The target was a DUF4352 domain-containing protein from Agromyces.

Target sequence: MSGGPLQLALRVDRAPGEDAALVRVTLTVTNTGSDPIAPGVFGSELIVNGESDPSWRLAMNGAVEPELVQLPPERSAELVRDLRVSGLRAGPNEFVGRIGDVQSDPAVLDLP

Starting minibinder sequence: QYYEFNVDNLSEKELKLLVELYKDFIEENGKDEKKAKKFFKDYFKRLIVYASEEDLKKVLRKIKKYIEEN

A model of the two together, with the target as the first chain:
């Protein structure tokens, strides 16, 4: 999906609980157009510090809500996963969600 | 809606991730097959990936084979 009605936003937080290695990733897909679209979330990538995260790719073998498969006009839908993400460093970590040529703005998670 | 999980289609990066999880698991818990299967069952459940008992057995076999060969 190039340059069209699909927009992506990403939020990354520490996951709740005692496991410091888990992050909660929220990928929001928005259809800004007037027709339904298929966002393509099963092909999405989570880019962590420049590398595609394999735990995100594993999660894309799983279940998603129907709106993430076919997104009505002017609607948003969220895909939320708790992941043990590869490649985290102390200090700032940069995350980008990507579907085809569409990317989210970077999200930064600053770790101790 | 979801894709059916197929252990035979794991990428090299995905398998390496699972291998590292297993190594961390045995460092903390020792080698216990039943506990390892439960650990991966819970791991896949968190990812909302439906892995059968047979899938879990296959995952562990692939992990152990990778470790033996590397």
């Amino acid at each position: 999906m190039s340059g069209g009605p699909l927009q992506l936003a990403l939020r990354v937080d520490r996951a709740p609980g005692e496991d410091a290695a888990l992050v909660r990733v929220t990928l929001t897909v928005t259809n800004t157009g007037s027709d339904p679209i298929a966002p393509g979330v099963f092909g999405s990538e989570l880019i962590v510090n420049g590398e595609s995260d394999p735990s995100w790719r594993l999660a894309m073998n799983g279940a998603v809500e129907p709106e993430l498969v076919q997104l009505p006009p002017e609607r948003s839908a969220e895909l939320v996963r708790d992941l043990r993400v590869s490649g985290l460093r102390a200090g700032p970590n940069e995350f980008v969600g990507r579907i085809g040529d569409v990317q989210s703005d970077p999200a930064v998670l600053d770790l101790p | 809606q979801y894709y059916e999980f197929n252990v035979d289609n794991l990428s090299e990066k995905e398998l390496k991730l699972l291998v590292e999880l297993y190594k961390d698991f045995i460092e903390e818990n020792g080698k216990d097959e039943k506990k390892a299967k439960k650990f991966f069952k819970d791991y896949f459940k968190r990812l909302i990936v439906y892995a059968s008992e047979e899938d879990l057995k296959k995952v562990l076999r692939k992990i152990k084979k990778y470790i033996e060969e590397n």

All structures and substitution effects were inferred from computational predictions, and none was measured.

## Step 1: positions 46, 48 and 52

The binder took glutamate in place of Arg46, proline in place of Ile48 and threonine in place of Ser52. Arg46 had rested on the target's Leu22 and Asp82, Ile48 had touched its Arg81 and hydrogen-bonded to its Ala63 through the backbone, and Ser52 had no lasting contact. The predicted binding outlook was negative, and the starting design remained the incumbent. No reliable pose emerged. Glutamate may have repelled Asp82, or proline disturbed the backbone pairing.

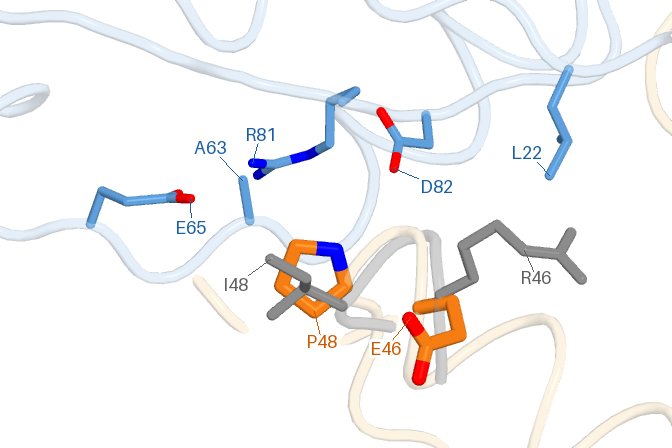
Proline in place of Ile48 and glutamate in place of Arg46, with old side chains gray, new ones orange and the target's Leu22, Ala63, Arg81 and Asp82 blue. Only one of the repeated predictions is pictured each time, with dashes for its possible hydrogen bonds; some don't hold up in repeat predictions, and the text doesn't count them.

## Step 2: positions 3, 14 and 17

The binder took asparagine in place of Tyr3, arginine in place of Glu14 and aspartate in place of Leu17. These had lain against the target's Phe42, Arg57/Leu58 and Pro54/Ser55, respectively. Predicted binding deteriorated sharply relative to the incumbent. The complex could not be placed confidently; charge repulsion at Arg57 and lost nonpolar packing were both plausible causes.

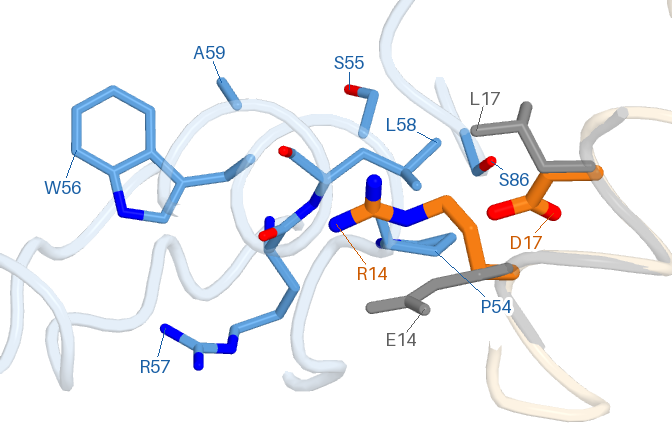
Arginine in place of Glu14 and aspartate in place of Leu17, overlaid on the earlier pose by the target's Pro54, Ser55 and Arg57.

## Step 3: position 47

This step put tryptophan in place of Leu47, which had packed against the target's Ala59 and formed a backbone hydrogen bond to its Arg81. With it applied, contact with the target was expected to weaken greatly, and the incumbent stayed. The pose became uncertain, possibly because the indole was too large for the space beside Ala59.

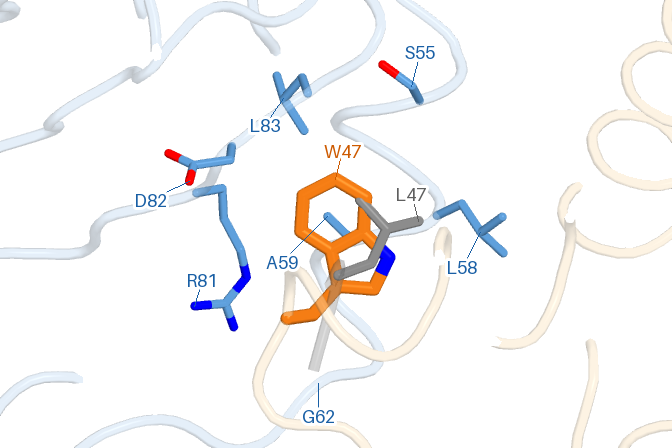
Tryptophan in place of Leu47, near the target's Ala59 and Arg81.

## Step 4: positions 2, 13 and 18

The binder took phenylalanine in place of Tyr2, isoleucine in place of Lys13 and valine in place of Leu18. On the target, Tyr2 had touched Ala63, Lys13 had grazed Ser52 and Pro54, and Leu18 had leaned on Leu58. The computed outlook was unfavorable, so none was kept. Phe2 retained Ala63, Ile13 met Pro54 and Arg57, and the binder's Glu14 gained a hydrogen bond to the target's Asn61. The shorter Val18 hardly reached Leu58, a loss that may have outweighed those gains.

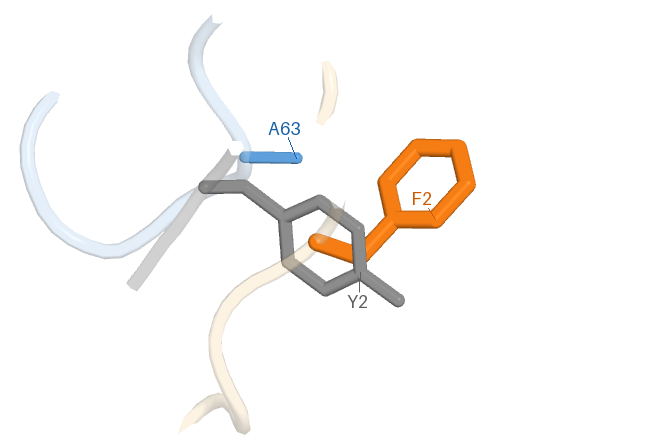
Phenylalanine in place of Tyr2 by the target's Ala63, with the old binder overlaid on the new pose.

## Step 5: positions 17 and 47

This step put phenylalanine in place of Leu17, which had sat on the target's Pro54 and Ser55, and valine in place of Leu47, its partner at Ala59 and Arg81. Modelled binding fell far below the incumbent's, with no dependable pose. Both replacements were hydrophobic, suggesting that shape mattered at one site or both.

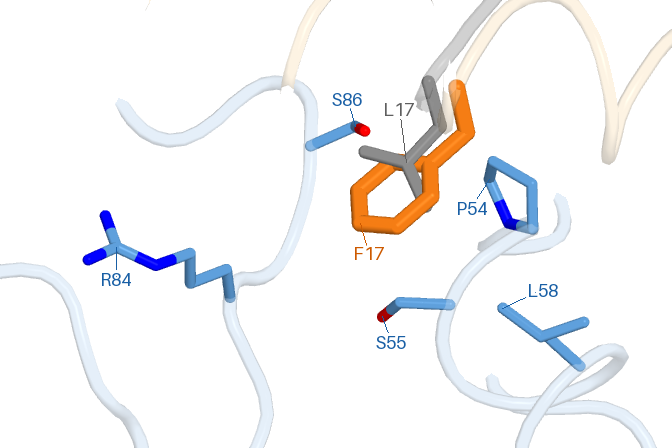
Phenylalanine in place of Leu17, near the target's Pro54 and Ser55.

## Step 6: positions 3 and 10

The binder took histidine in place of Tyr3, which had packed against the target's Phe42, and isoleucine in place of Leu10, which had brushed its Leu58. Contact was predicted to strengthen, and this became the incumbent. His3 kept Phe42, reached the target's Asn61 and paired backbones with its Gly62. Ile10 still only brushed Leu58, while the binder's Glu14 picked up the target's Pro54. The smaller ring may have let the chain settle closer, though neither substitution was tested alone.

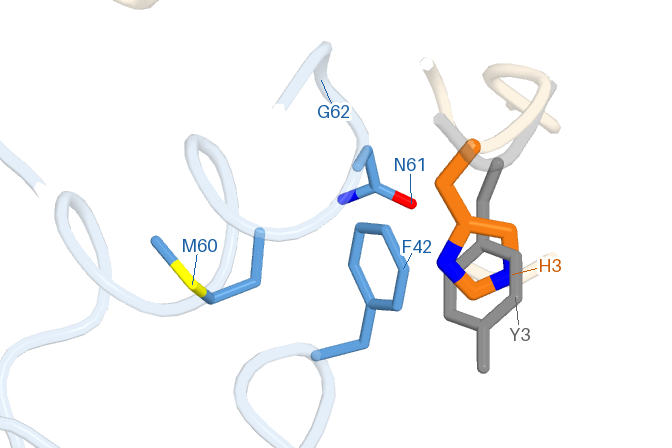
Histidine in place of Tyr3, beside the target's Phe42, Asn61 and Gly62.

## Step 7: positions 5 and 46

This step put arginine in place of Phe5 and isoleucine in place of Arg46. Phe5 had covered the target's Asn61; Arg46 had touched its Leu22, close to the like-charged Arg84. The predicted outlook was strongly negative, and the pair was dropped. No trustworthy pose remained. Losing the flat ring over Asn61 could have been responsible, as could β-branching in the binder's second helix.

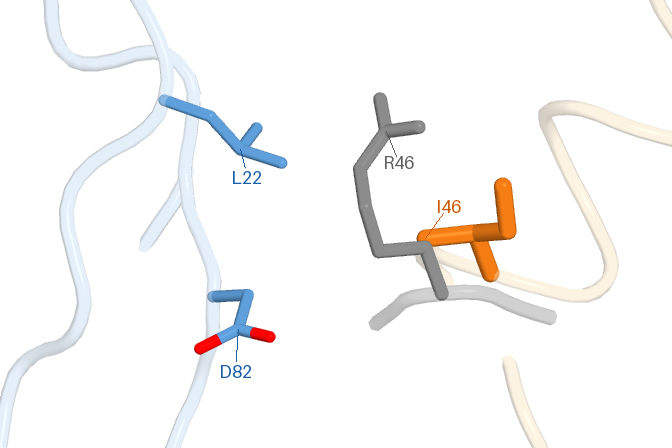
Isoleucine in place of Arg46, overlaid on the earlier pose near the target's Leu22 and Asp82.

## Step 8: position 46

The sole substitution was histidine in place of Arg46, which had lain on the target's Leu22 near its Arg84. Predicted binding deteriorated, leaving the incumbent in place. His46 packed against the target's Asp82 and hydrogen-bonded to its backbone, but left Leu22, apparently the more useful partner.

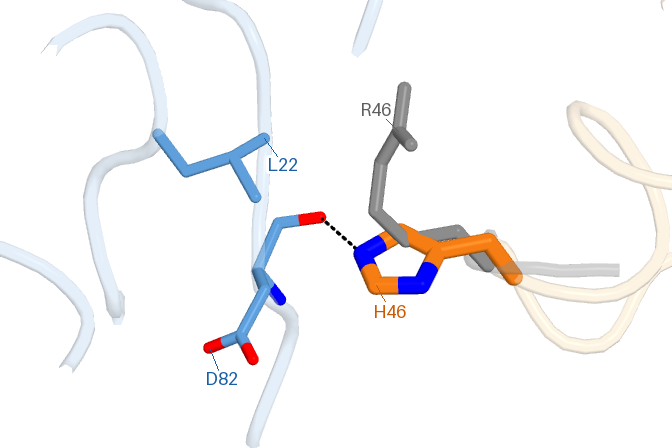
Histidine in place of Arg46, with the target's Leu22 and Asp82.

## Step 9: positions 2, 5 and 17

The binder took tryptophan in place of Tyr2, glutamine in place of Phe5 and glutamine in place of Leu17. Their target partners had been Ala63, Asn61 and Pro54/Ser55, respectively. Contact was expected to weaken severely, and nothing was carried forward. The binder could not be positioned reliably. The glutamines may have offered too little nonpolar surface, or tryptophan too much bulk.

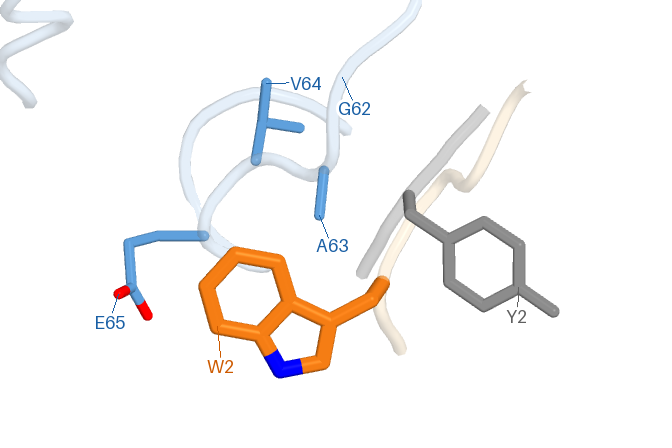
Tryptophan in place of Tyr2, near the target's Ala63 and Val64.

## Step 10: positions 1, 2 and 48

This step put serine in place of Gln1, asparagine in place of Tyr2 and lysine in place of Ile48. Gln1 had paired backbones with the target's Val64, Tyr2 had touched its Ala63, and Ile48 had paired backbones with Ala63 while resting on Arg81. The computed outlook was positive, making this the incumbent. Ser1 kept the Val64 bond and met the target's Val69, while Asn2 skimmed its Phe42, Gly62 and Ala63. Lys48 preserved isoleucine's contacts despite Arg81's like charge. These contacts did not clearly explain the gain.

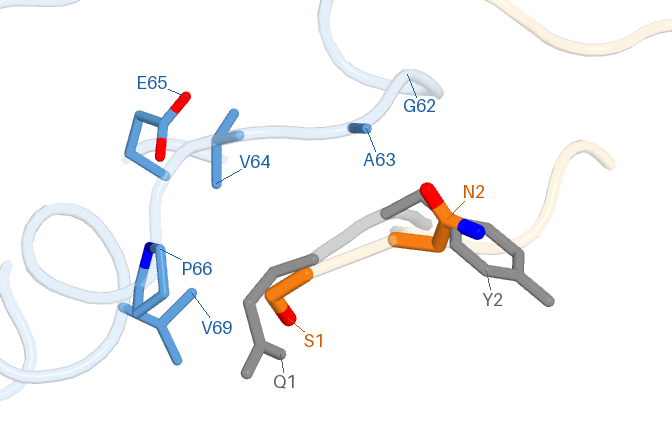
Serine in place of Gln1 and asparagine in place of Tyr2, by the target's Ala63, Val64 and Val69.

## Step 11: positions 5 and 14

The binder took tyrosine in place of Phe5, which had lain on the target's Asn61, and histidine in place of Glu14, which had spanned its Pro54, Arg57 and Leu58. Modelled binding deteriorated steeply against the incumbent, and no firm pose emerged. The added hydroxyl may have lacked room, or histidine may have fitted the target's helix poorly.

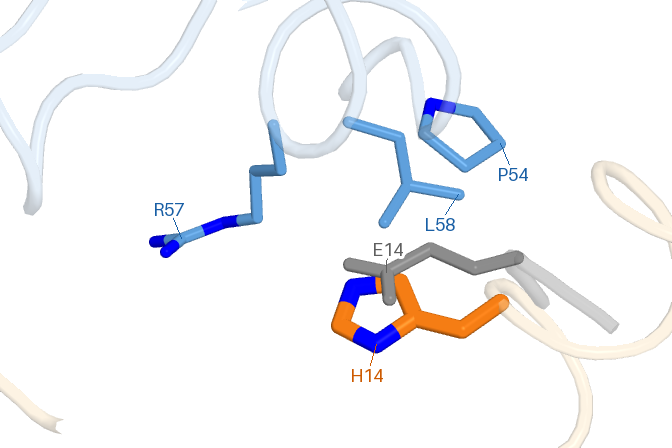
Histidine in place of Glu14, near the target's Pro54, Arg57 and Leu58.

## Step 12: position 13

This step put alanine in place of Lys13, which had formed a salt bridge with the target's Glu51, hydrogen-bonded to its Ser52 backbone and touched its Pro54. Predicted binding persisted roughly unchanged, and the incumbent was retained. Ala13 merely grazed Pro54, suggesting that lysine's polar contacts added little, perhaps because water competed for them.

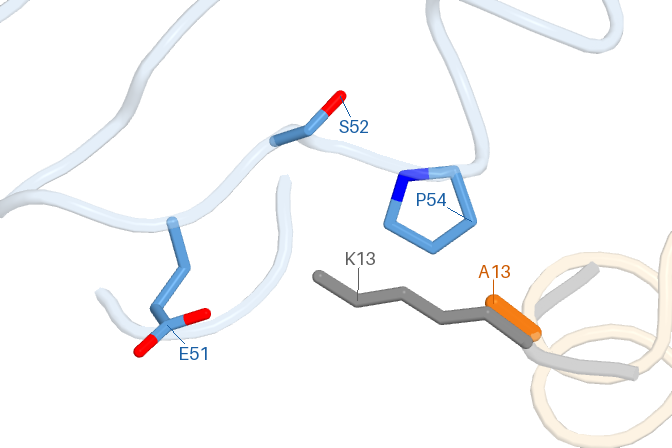
Alanine in place of Lys13, with the target's Glu51, Ser52 and Pro54.

## Step 13: position 9

The binder took lysine in place of Asn9, which had made no consistent target contact. The predicted outlook was favorable, and this became the incumbent. Lys9 only brushed the target's Asn61, so the benefit was probably indirect. The binder's Asn2 now packed against the target's Ala63 and Val69 and hydrogen-bonded to its Val64 backbone. Meanwhile Ser1 lost its Val64 bond, His3 its Asn61 contact and Lys13 its Glu51 salt bridge.

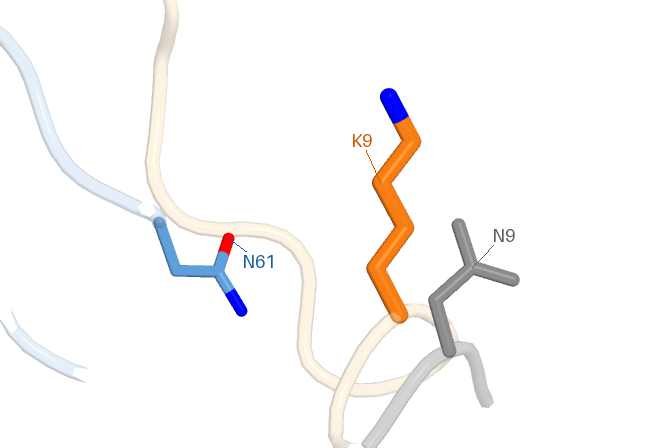
Lysine in place of Asn9, near the target's Asn61.

## Step 14: positions 13 and 51

This step put alanine in place of Lys13, which had engaged the target's Ser52 backbone and Pro54, and leucine in place of the binder's Ala51, which had no stable contact. Computed binding deteriorated, so the incumbent stood. Ala13 grazed Pro54 and Leu51 found no steady partner. The binder's Val49 gained the target's Asn61, but Asn2 lost Ala63, Val64 and Val69. Alanine alone had been neutral, which pointed toward leucine, although the incumbent had since changed.

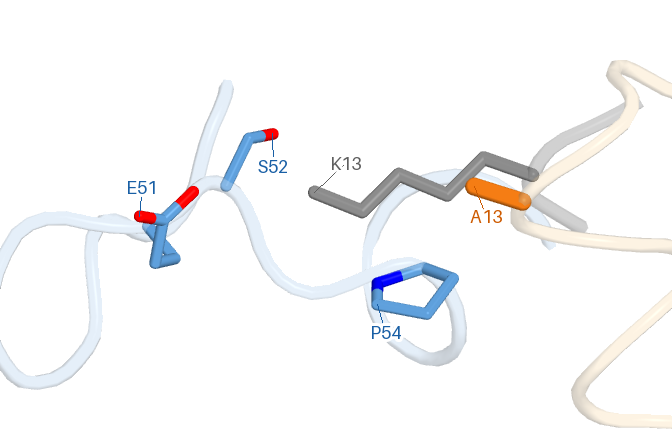
Alanine in place of Lys13, beside the target's Glu51, Ser52 and Pro54.

## Step 15: position 46

The binder took glutamine in place of Arg46, which had rested on the target's Leu22. Contact was expected to stay about the same, and arginine was kept. Gln46 still reached Leu22, suggesting that a long, flexible side chain mattered more here than positive charge.

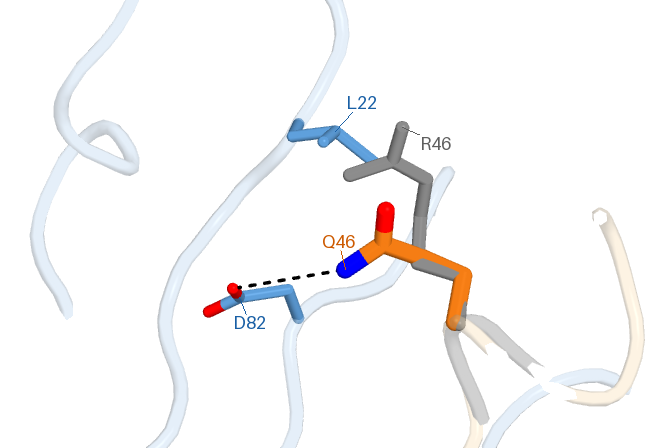
Glutamine in place of Arg46, near the target's Leu22 and Asp82.

## Step 16: position 14

This step put aspartate in place of Glu14, which had packed against the target's Pro54, Arg57 and Leu58. The modelled outlook was strongly negative, and glutamate stayed. Asp14 kept those partners and added a salt bridge with Arg57, while the binder's Leu47 and Val49 gained the target's Leu58 and Asn61. However, His3, Asn6 and Lys13 lost their hydrogen bonds to the target's Ala63, Asn61 and Ser52, and Lys13 neared the like-charged Arg57. The shorter acid may have pulled the binder out of register.

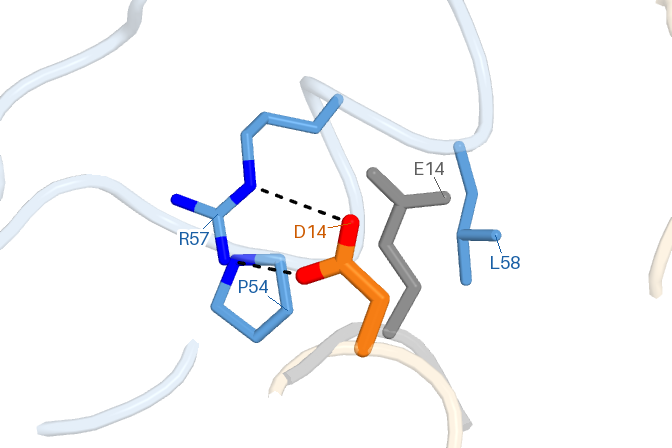
Aspartate in place of Glu14, against the target's Pro54, Arg57 and Leu58.

## Step 17: positions 14, 17 and 18

The binder took arginine in place of Glu14, glutamine in place of Leu17 and asparagine in place of Leu18. Together these had covered the target's Pro54, Ser55, Arg57 and Leu58. Predicted binding fell far short of the incumbent's, with no credible pose. Lost hydrophobic packing and repulsion from Arg57 may both have contributed.

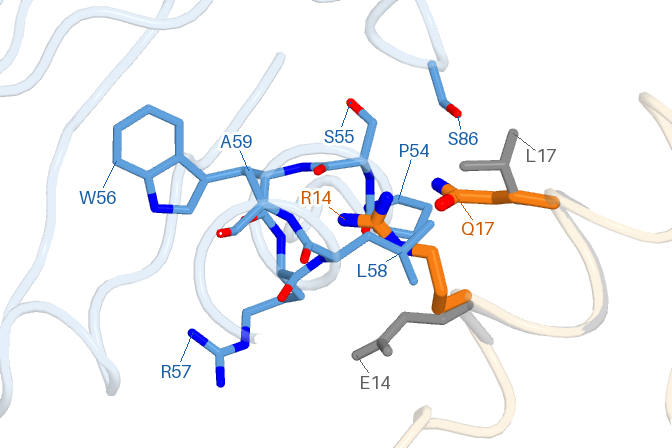
Glutamine in place of Leu17 and arginine in place of Glu14, overlaid on the earlier pose by the target's Pro54, Ser55 and Arg57.

## What the predictions favored

The best design combined the substitutions from steps 6, 10 and 13. It was predicted to bind far better than the start, through a confidently modelled interface.

Final sequence: SNHEFNVDKISEKELKLLVELYKDFIEENGKDEKKAKKFFKDYFKRLKVYASEEDLKKVLRKIKKYIEEN

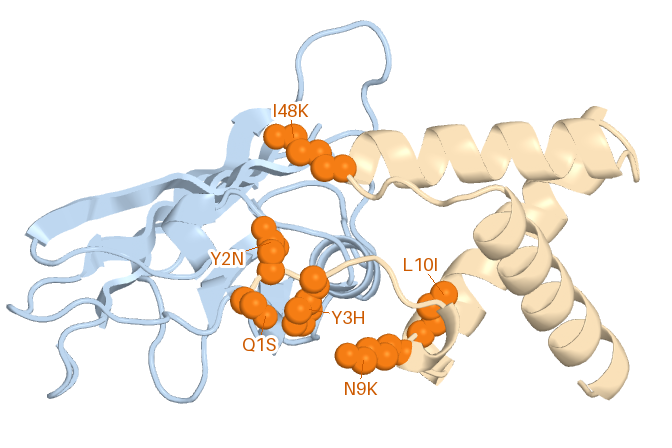
The final complex, with the target pale blue, the binder pale orange and side chains differing from the start as orange spheres.

Against the target's Pro54 to Ala59, the predictions favored glutamate at binder position 14 and leucines at 17, 18 and 47, with Ile10 and Val49 adding nonpolar contact. Glu14 and Leu47 had the clearest support, since aspartate and tryptophan, respectively, were each very damaging alone. Phe5 on the target's Asn61 also seemed worth preserving, though, like Leu17 and Leu18, it was only changed alongside other residues.

Along the target's Asn61 to Val69, the favored design used hydrogen bonds involving backbone atoms from Asn2, His3 and Asn6, with His3's ring on the target's Phe42 and Lys9 apparently helping indirectly. Lys48 rested on the target's Arg81 and formed a salt bridge with its Glu65. Position 46 suited arginine or glutamine, which reached the target's Leu22, and position 13 tolerated alanine in one background.

The predictions argued against resizing the packing leucines or making them polar, putting positive charge at position 14, and trading established contacts for a new salt bridge or hydrogen bond.